# Nanobody mutations at a polar, loop-rich protein surface

The site on putative ripening-related protein 6 from Cryptomeria japonica posed a chemical problem: glycine-rich loops, acidic side chains and scattered hydrophobic groups lay close together. Covering such a surface means replacing the water around its polar atoms with suitable partners. All structures and binding outcomes here were predicted, and nothing was measured.

Target sequence: MMMTMCTSASERRGRLTVNSFEKGGDGGGPSACDGHFHSNKEHWVALPPPTFHHNSNCFRKVKISARGKSTVATVIDECAKPCKDDIVDASESVWKALGVHPGSNDFGLMPITWHFIS

Starting nanobody: QVQLQESGGGLVQAGGSLTLSCAVSGLNFSTVSSGWFRQAPGKEREFVAAITPRGSFTYYTDSVKGRFTISRDNAKNTVFLQMNSLKPEDTAVYYCAARYPRKGYTPPFEESYDYWGQGTQVTVSS

Here is the predicted structure of the unmutated complex.
């Protein structure tokens, strides 16, 4: 249901990075939200401390937009320092959904816009 | 104790090739990301290349793309930088660096790396 009285989400500018949410990957330990590892085939993001907000945004959905494409991902972890405040650190599946594959010039770091949707 | 030891530096003619190696000990190498940085005289240290623990992703600064290749051999605890088509502006001290896995963007940011080697000099003559 969509109503004209819903508050619009605040659009944020950021940078998308890539990391692993799986055990043994380059993203480190398990989720700060649930203590588990997660498949990189699902759409996950880790947020820096100001936007992760001490777990209060765990499991919320975000809409991420870049290059004329959008996708939805779930906040599942924190990217603690040295993670910059404008980072959205995403699984490989999020990158694929935005049309960016490993080996392309943009893979691993690109500008995005995003907002919470849940 | 963690140690990173670069080798393979030296003097090479422009257009030539050189392979740098970095031997890593004192940590579980297969779990760390590695990178190469360089510092030319009178300049700040700059990012060159990085590679993830399993080698799934590599990253390069624009000025070396197509000429340099980073690789790793986890059985030998070693990261390599193959440098081809070398130019005088590639002259620098090259540093190996490593970081433990964690969330967040890291490759070009020096402060994201936990351990550093002592550097090896590469000099490219014209």
């Amino acid at each position: 249901m969509m109503m004209t009285m819903c508050t619009s989400a605040s659009e944020r500018r950021g940078r998308l990075t890539v990391n692993s949410f799986e055990k043994g990957g380059d993203g480190g330990g398990p989720s700060a939200c649930d203590g588990h590892f997660h498949s990189n085939k699902e759409h996950w993001v880790a947020l820096p401390p100001p936007t992760f907000h001490h777990n209060s945004n765990c499991f919320r959905k975000v809409k991420i937009s870049a290059r004329g494409k959008s996708t939805v991902a779930t906040v599942i972890d924190e990217c603690a320092k040295p993670c910059k405040d404008d980072i959205v650190d995403a699984s490989e599946s999020v990158w694929k959904a935005l049309g960016v594959h490993p080996g392309s010039n943009d893979f691993g770091l690109m500008p995005i816009t995003w907002h919470f949707i849940s | 104790q963690v140690q990173l030891q670069e080798s393979g530096g030296g003097l090479v003619q422009a257009g030539g090739s050189l392979t740098l190696s970095c031997a890593v000990s004192g940590l579980n190498f297969s779990t760390v990301s590695s990178g190469w940085f360089r510092q030319a005289p009178g300049k700040e240290r700059e990012f060159v290349a990085a590679i993830t623990p399993r080698g799934s992703f590599t990253y390069y600064t624009d000025s070396v793309k197509g000429r340099f290749t980073i690789s790793r051999d986890n059985a030998k605890n070693t990261v390599f930088l193959q440098m081809n088509s070398l130019k005088p502006e590639d002259t620098a001290v090259y540093y190996c660096a490593a970081r433990y896995p964690r969330k967040g963007y890291t490759p070009p940011f020096e402060e994201s790396y936990d351990y550093w080697g002592q550097g090896t000099q590469v000099t490219v003559s014209s």

Residues were numbered sequentially along each chain, without an antibody numbering scheme. In CDR3, binder K103 lay against target F21, A46 and C79 and formed a salt bridge with target D77. In CDR2, binder F57 rested on target V18, E92, P102 and F107. Each round mutated the parent sequence, the best design up to that point, and was compared with it.

## Round 1: R99D and F109G

The predicted effect of CDR3 mutations R99D and F109G was strongly negative. Binder R99 had grazed target D26, and binder F109 had leaned on target K84. The variant could not be placed reliably. Charge repulsion near D26 or loss of the aromatic ring could have been responsible.

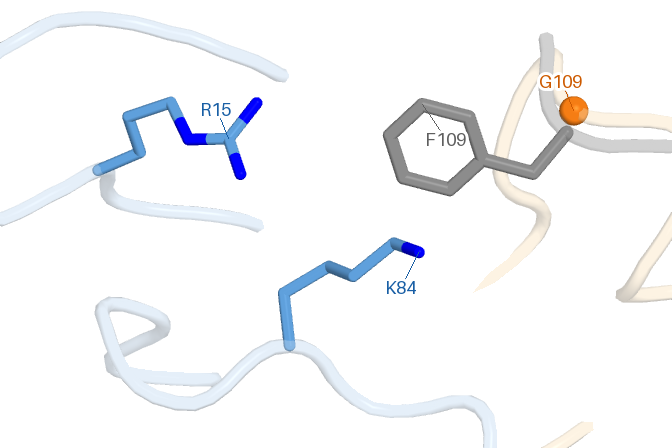
F109G near target R15 and K84, with the variant laid onto the parent's pose (old side chain gray, new orange, target residues blue). These views use one predicted model apiece and draw its polar contacts as dashes; the discussion ignores those that don't recur across predictions.

## Round 2: S33G and R102I

Pairing S33G in CDR1 with R102I in CDR3 had a large negative predicted effect. Binder S33 had only brushed target D26, whereas the R102 backbone had hydrogen-bonded to target N19 and D26. No dependable pose emerged. Isoleucine can make the same backbone bonds, so those contacts alone did not explain the result.

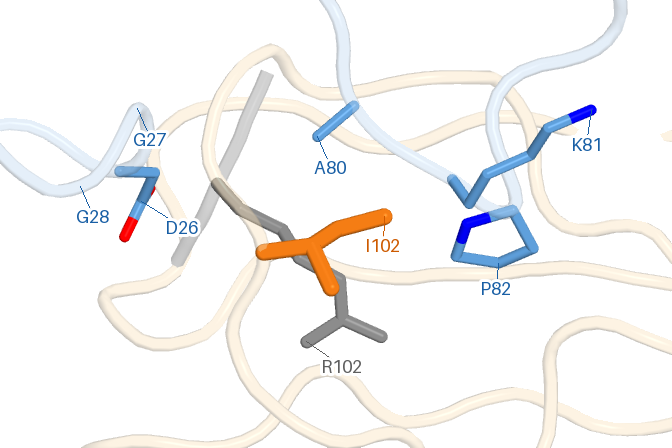
R102I beside target D26, G27, G28 and P82.

## Round 3: Y59N and R102T

For Y59N in CDR2 with R102T, the predicted effect was strongly negative. Binder Y59 had lightly touched target V18, F107 and G108, and the variant's position was uncertain. Threonine, like isoleucine, is uncharged and branches near the backbone, which might have disturbed CDR3, although Y59N could also have contributed.

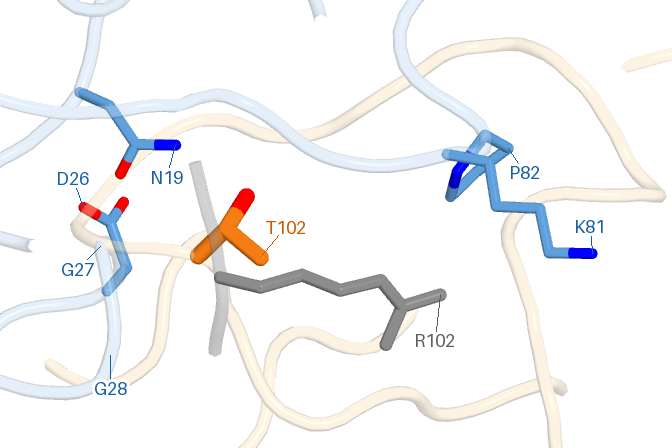
R102T near target N19, D26 and G27, with the variant laid onto the parent's pose.

## Round 4: R102W and Y105W

R102W and Y105W, both in CDR3, produced a large negative predicted effect. Binder Y105 had made only glancing contact with target T17. Without a trustworthy pose, new contacts could not be assigned, but two bulky indole rings may have been hard to accommodate in this loop.

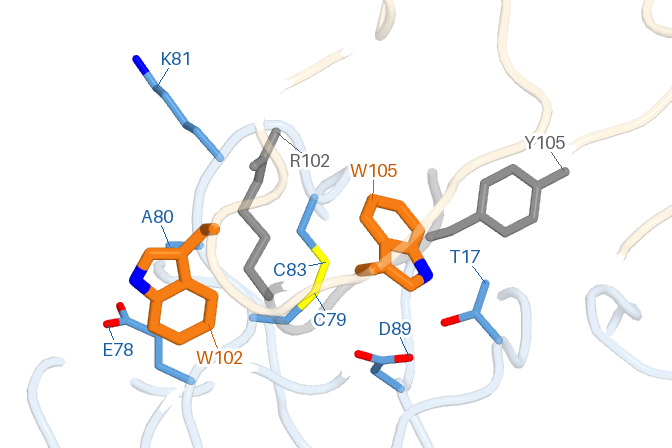
R102W and Y105W with target T17, E78, C79, K81 and D89.

## Round 5: F57Y

The predicted effect of F57Y in CDR2 was strongly positive. Tyrosine kept the ring's contacts with target V18, E92, P102 and F107 and added a hydrogen bond to E92, a helix residue. Its hydroxyl probably supplied a partner for the carboxylate at the edge of this hydrophobic patch. The variant became the parent sequence.

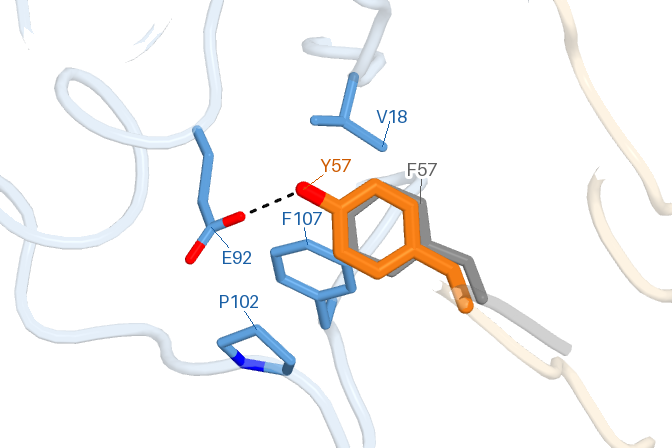
F57Y among target V18, E92, P102 and F107.

## Round 6: Y59H and P108S

Y59H with the CDR3 mutation P108S was strongly negative in predicted effect. Histidine stayed against target F107 and gained a hydrogen bond to its backbone. Serine scarcely reached target L109, where proline had rested, although binder T106 moved into contact there. Losing proline's nonpolar surface and rigidity may have outweighed the new bond.

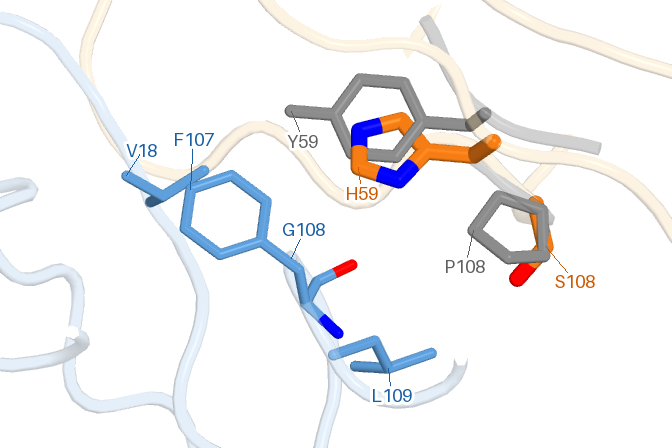
Y59H and P108S beside target V18, F107, G108 and L109.

## Round 7: P53S and Y105K

Combining P53S in CDR2 with Y105K gave a large negative predicted effect. Serine replaced proline's packing against target D26 with hydrogen bonds. Binder Y105 had skimmed target T17 and N19, but in a shifted pose the new lysine reached target F21, G27, A46 and D77, forming a salt bridge with the last. Binder K103 lost contact with target F21, A46 and C79, suggesting that the two lysines competed for one pocket.

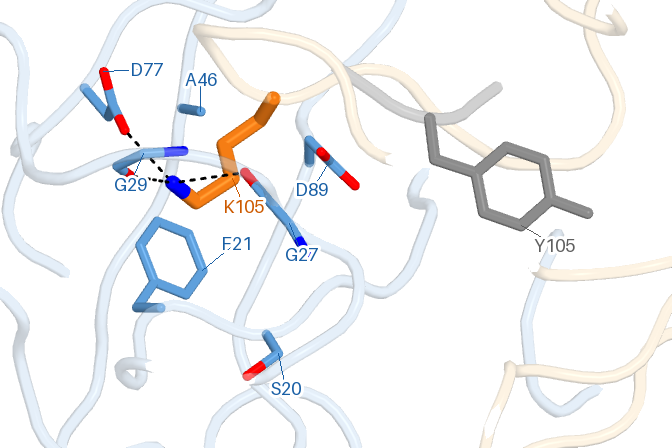
Y105K near target F21, G27, A46 and D77, with the old binder laid onto the new pose.

## Round 8: P53A and S56R

The CDR2 mutations P53A and S56R had a positive predicted effect. Binder S56 had lacked a steady contact, whereas arginine formed a salt bridge with target E92. Alanine touched target D26 more lightly than proline had, and binder K103 gained a hydrogen bond to the target S20 backbone. The charge pairing was a plausible cause, though neither mutation was tested alone. Both entered the parent sequence.

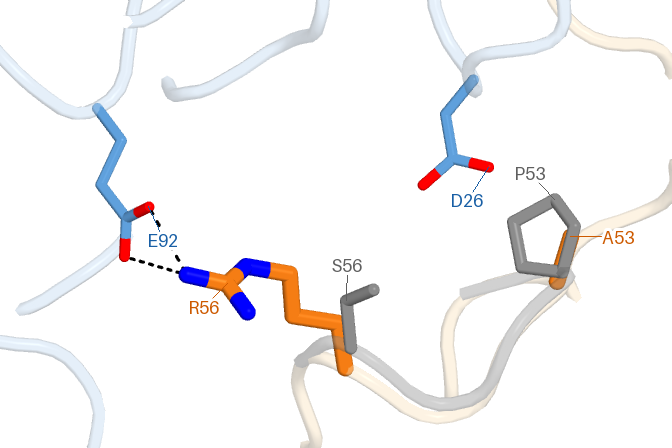
P53A and S56R with target D26 and E92.

## Round 9: Y105W and P108R

A large negative predicted effect followed Y105W with P108R. Tryptophan added only a faint touch on target V18 to tyrosine's slight contacts with T17 and N19. Arginine still lay against target L109. Binder T52 and A53 gained contacts with target D26, while binder K103 lost its packing against target N19, perhaps reflecting a less well-seated CDR3.

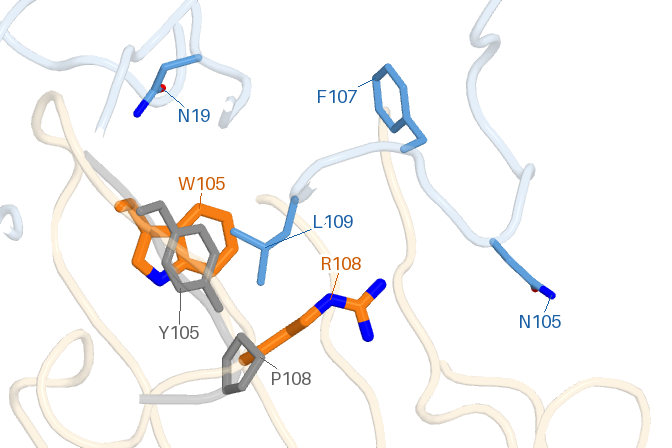
Y105W and P108R near target N19, N105, F107 and L109.

## Round 10: Y105W

On its own, Y105W had a negative predicted effect. Both rings merely brushed target T17 and N19, so the contacts did not explain the decline. The larger loss in round 9 suggested that P108R had carried a further cost, possibly by removing proline's constraint on the loop.

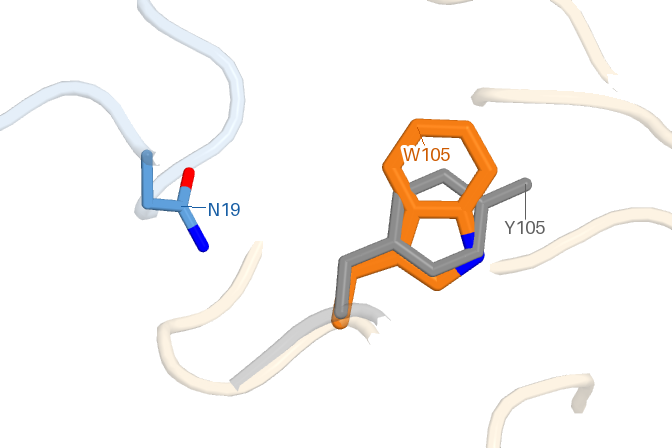
Y105W beside target N19.

## Round 11: S33W and Y57G

With S33W and Y57G, the predicted effect was strongly negative. The variant had no well-defined placement. Glycine removed the ring that had covered target V18, P102 and F107, together with the hydroxyl bonded to target E92. That loss was a likely cause, although tryptophan could also have crowded the space near target D26.

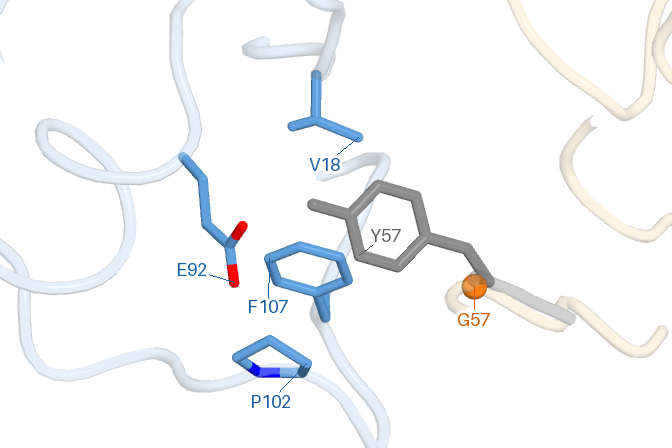
Y57G with target V18, E92, P102 and F107.

## Round 12: T106S

T106S in CDR3 had a large negative predicted effect. Threonine had rested on target I87, a strand residue, whereas serine only grazed I87 and T17. Contacts gained by binder T52 and A53 with target D26, and by binder F109 with target K84, did not compensate. Threonine's methyl group probably provided a close hydrophobic fit against I87.

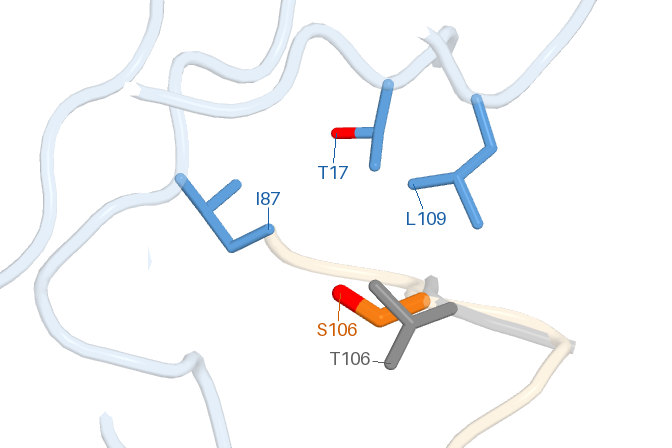
T106S near target T17, I87 and L109.

## Round 13: K103T and E111F

The predicted effect of CDR3 mutations K103T and E111F was strongly negative. Binder K103 had filled the pocket lined by target N19, F21, G27, A46, D77 and C79, and binder E111 had paired with target K84. The variant's pose was unresolved. Neither replacement could form a salt bridge, and threonine was presumably too short to fill the pocket.

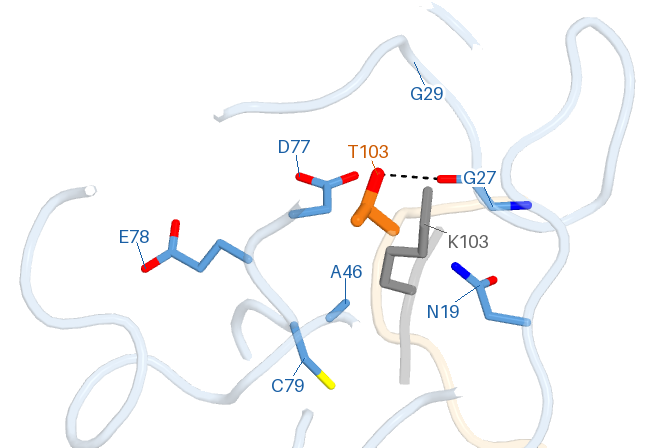
K103T among target N19, G27, A46, D77 and C79.

## Round 14: K103F and F109I

K103F with F109I was strongly negative in predicted effect. Binder F109 had lain against target R15 in this parent sequence, and the variant gave no credible pose. Phenylalanine offered bulk but, like threonine, lacked an amine for target D77 and the nearby backbone. The pocket therefore seemed to favor lysine, although F109I may have shared the cost.

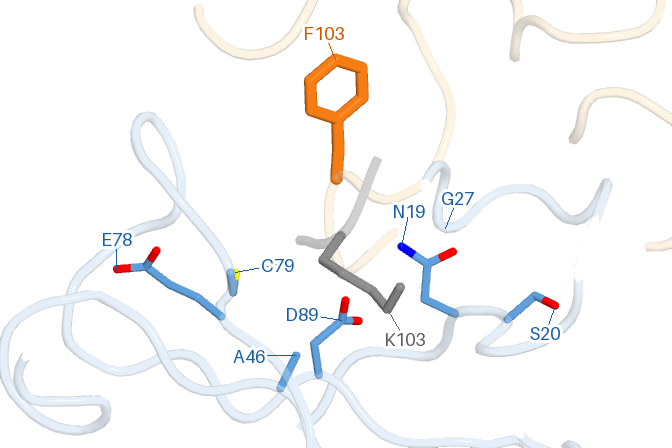
K103F near target N19, S20, G27, A46 and C79, with the variant laid onto the parent's pose.

## Round 15: R54T and P101A

R54T in CDR2 and P101A in CDR3 yielded a positive predicted effect. Binder R54 had hydrogen-bonded to the target G24 backbone. Threonine instead settled against target G25 and D26, bonding to D26 through both side chain and backbone. Binder T52 and A53 also gained hydrogen bonds to D26, and A101 kept proline's contact with it. Short polar groups apparently surrounded the aspartate well, but the two mutations could not be credited separately. Both joined the parent sequence.

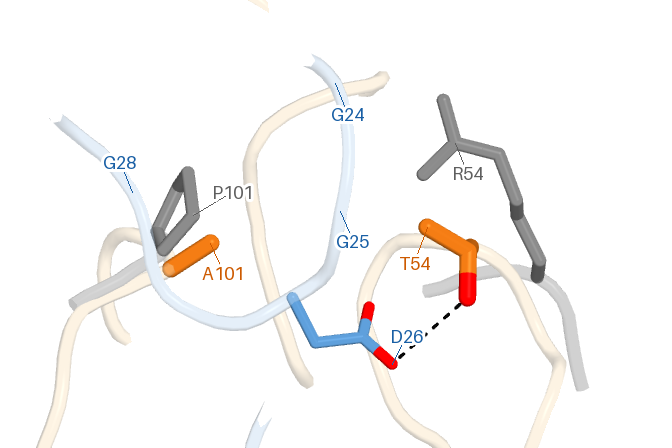
R54T and P101A beside target G24, G25, D26 and G28.

## Round 16: R102I and E111I

For R102I with E111I, the predicted effect was strongly negative. The complex could not be modelled reliably. Binder R102 had supplied backbone bonds to target N19 and D26, and isoleucine at binder position 111 could not reproduce the salt bridge with target K84. Either change might have unsettled CDR3.

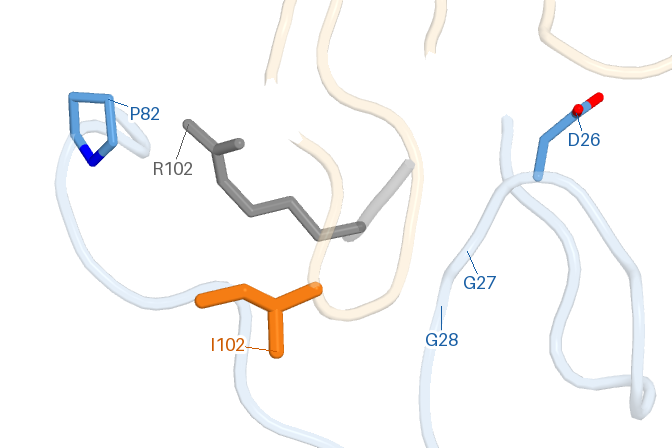
R102I near target D26, G27, G28 and P82, with the variant laid onto the parent's pose.

## The resulting design

The best design came from round 15 and carried P53A, R54T, S56R, F57Y and P101A. Its interface was modelled with confidence, and its predicted binding was far better than that of the starting nanobody.

Final nanobody: QVQLQESGGGLVQAGGSLTLSCAVSGLNFSTVSSGWFRQAPGKEREFVAAITATGRYTYYTDSVKGRFTISRDNAKNTVFLQMNSLKPEDTAVYYCAARYARKGYTPPFEESYDYWGQGTQVTVSS

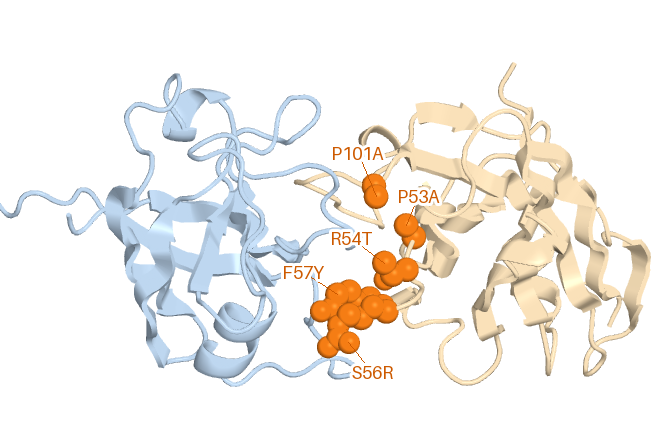
The whole final complex, with the target pale blue, the binder pale orange and side chains differing from the start as orange spheres.

## What the predictions favored at this site

In CDR2, the predictions favored tyrosine at binder position 57, covering target V18, P102 and F107 while hydrogen-bonding to E92. Arginine at binder position 56 complemented the same glutamate, and small residues at positions 52 to 54 surrounded target D26, although this evidence came from paired mutations.

In CDR3, they favored lysine at binder position 103 for the target D77 pocket and threonine at 106 against target I87. Less directly, they supported keeping binder P108 against target L109, binder E111 paired with target K84, and binder R102, whose replacements all fared poorly but were never tested alone.

The changes to avoid were tryptophan at binder position 105, serine at 106 and, on evidence from paired mutations, a competing lysine at 105 or removal of the ring at 57 or the charge at 103. New hydrogen bonds did not ensure a better prediction when existing packing was lost.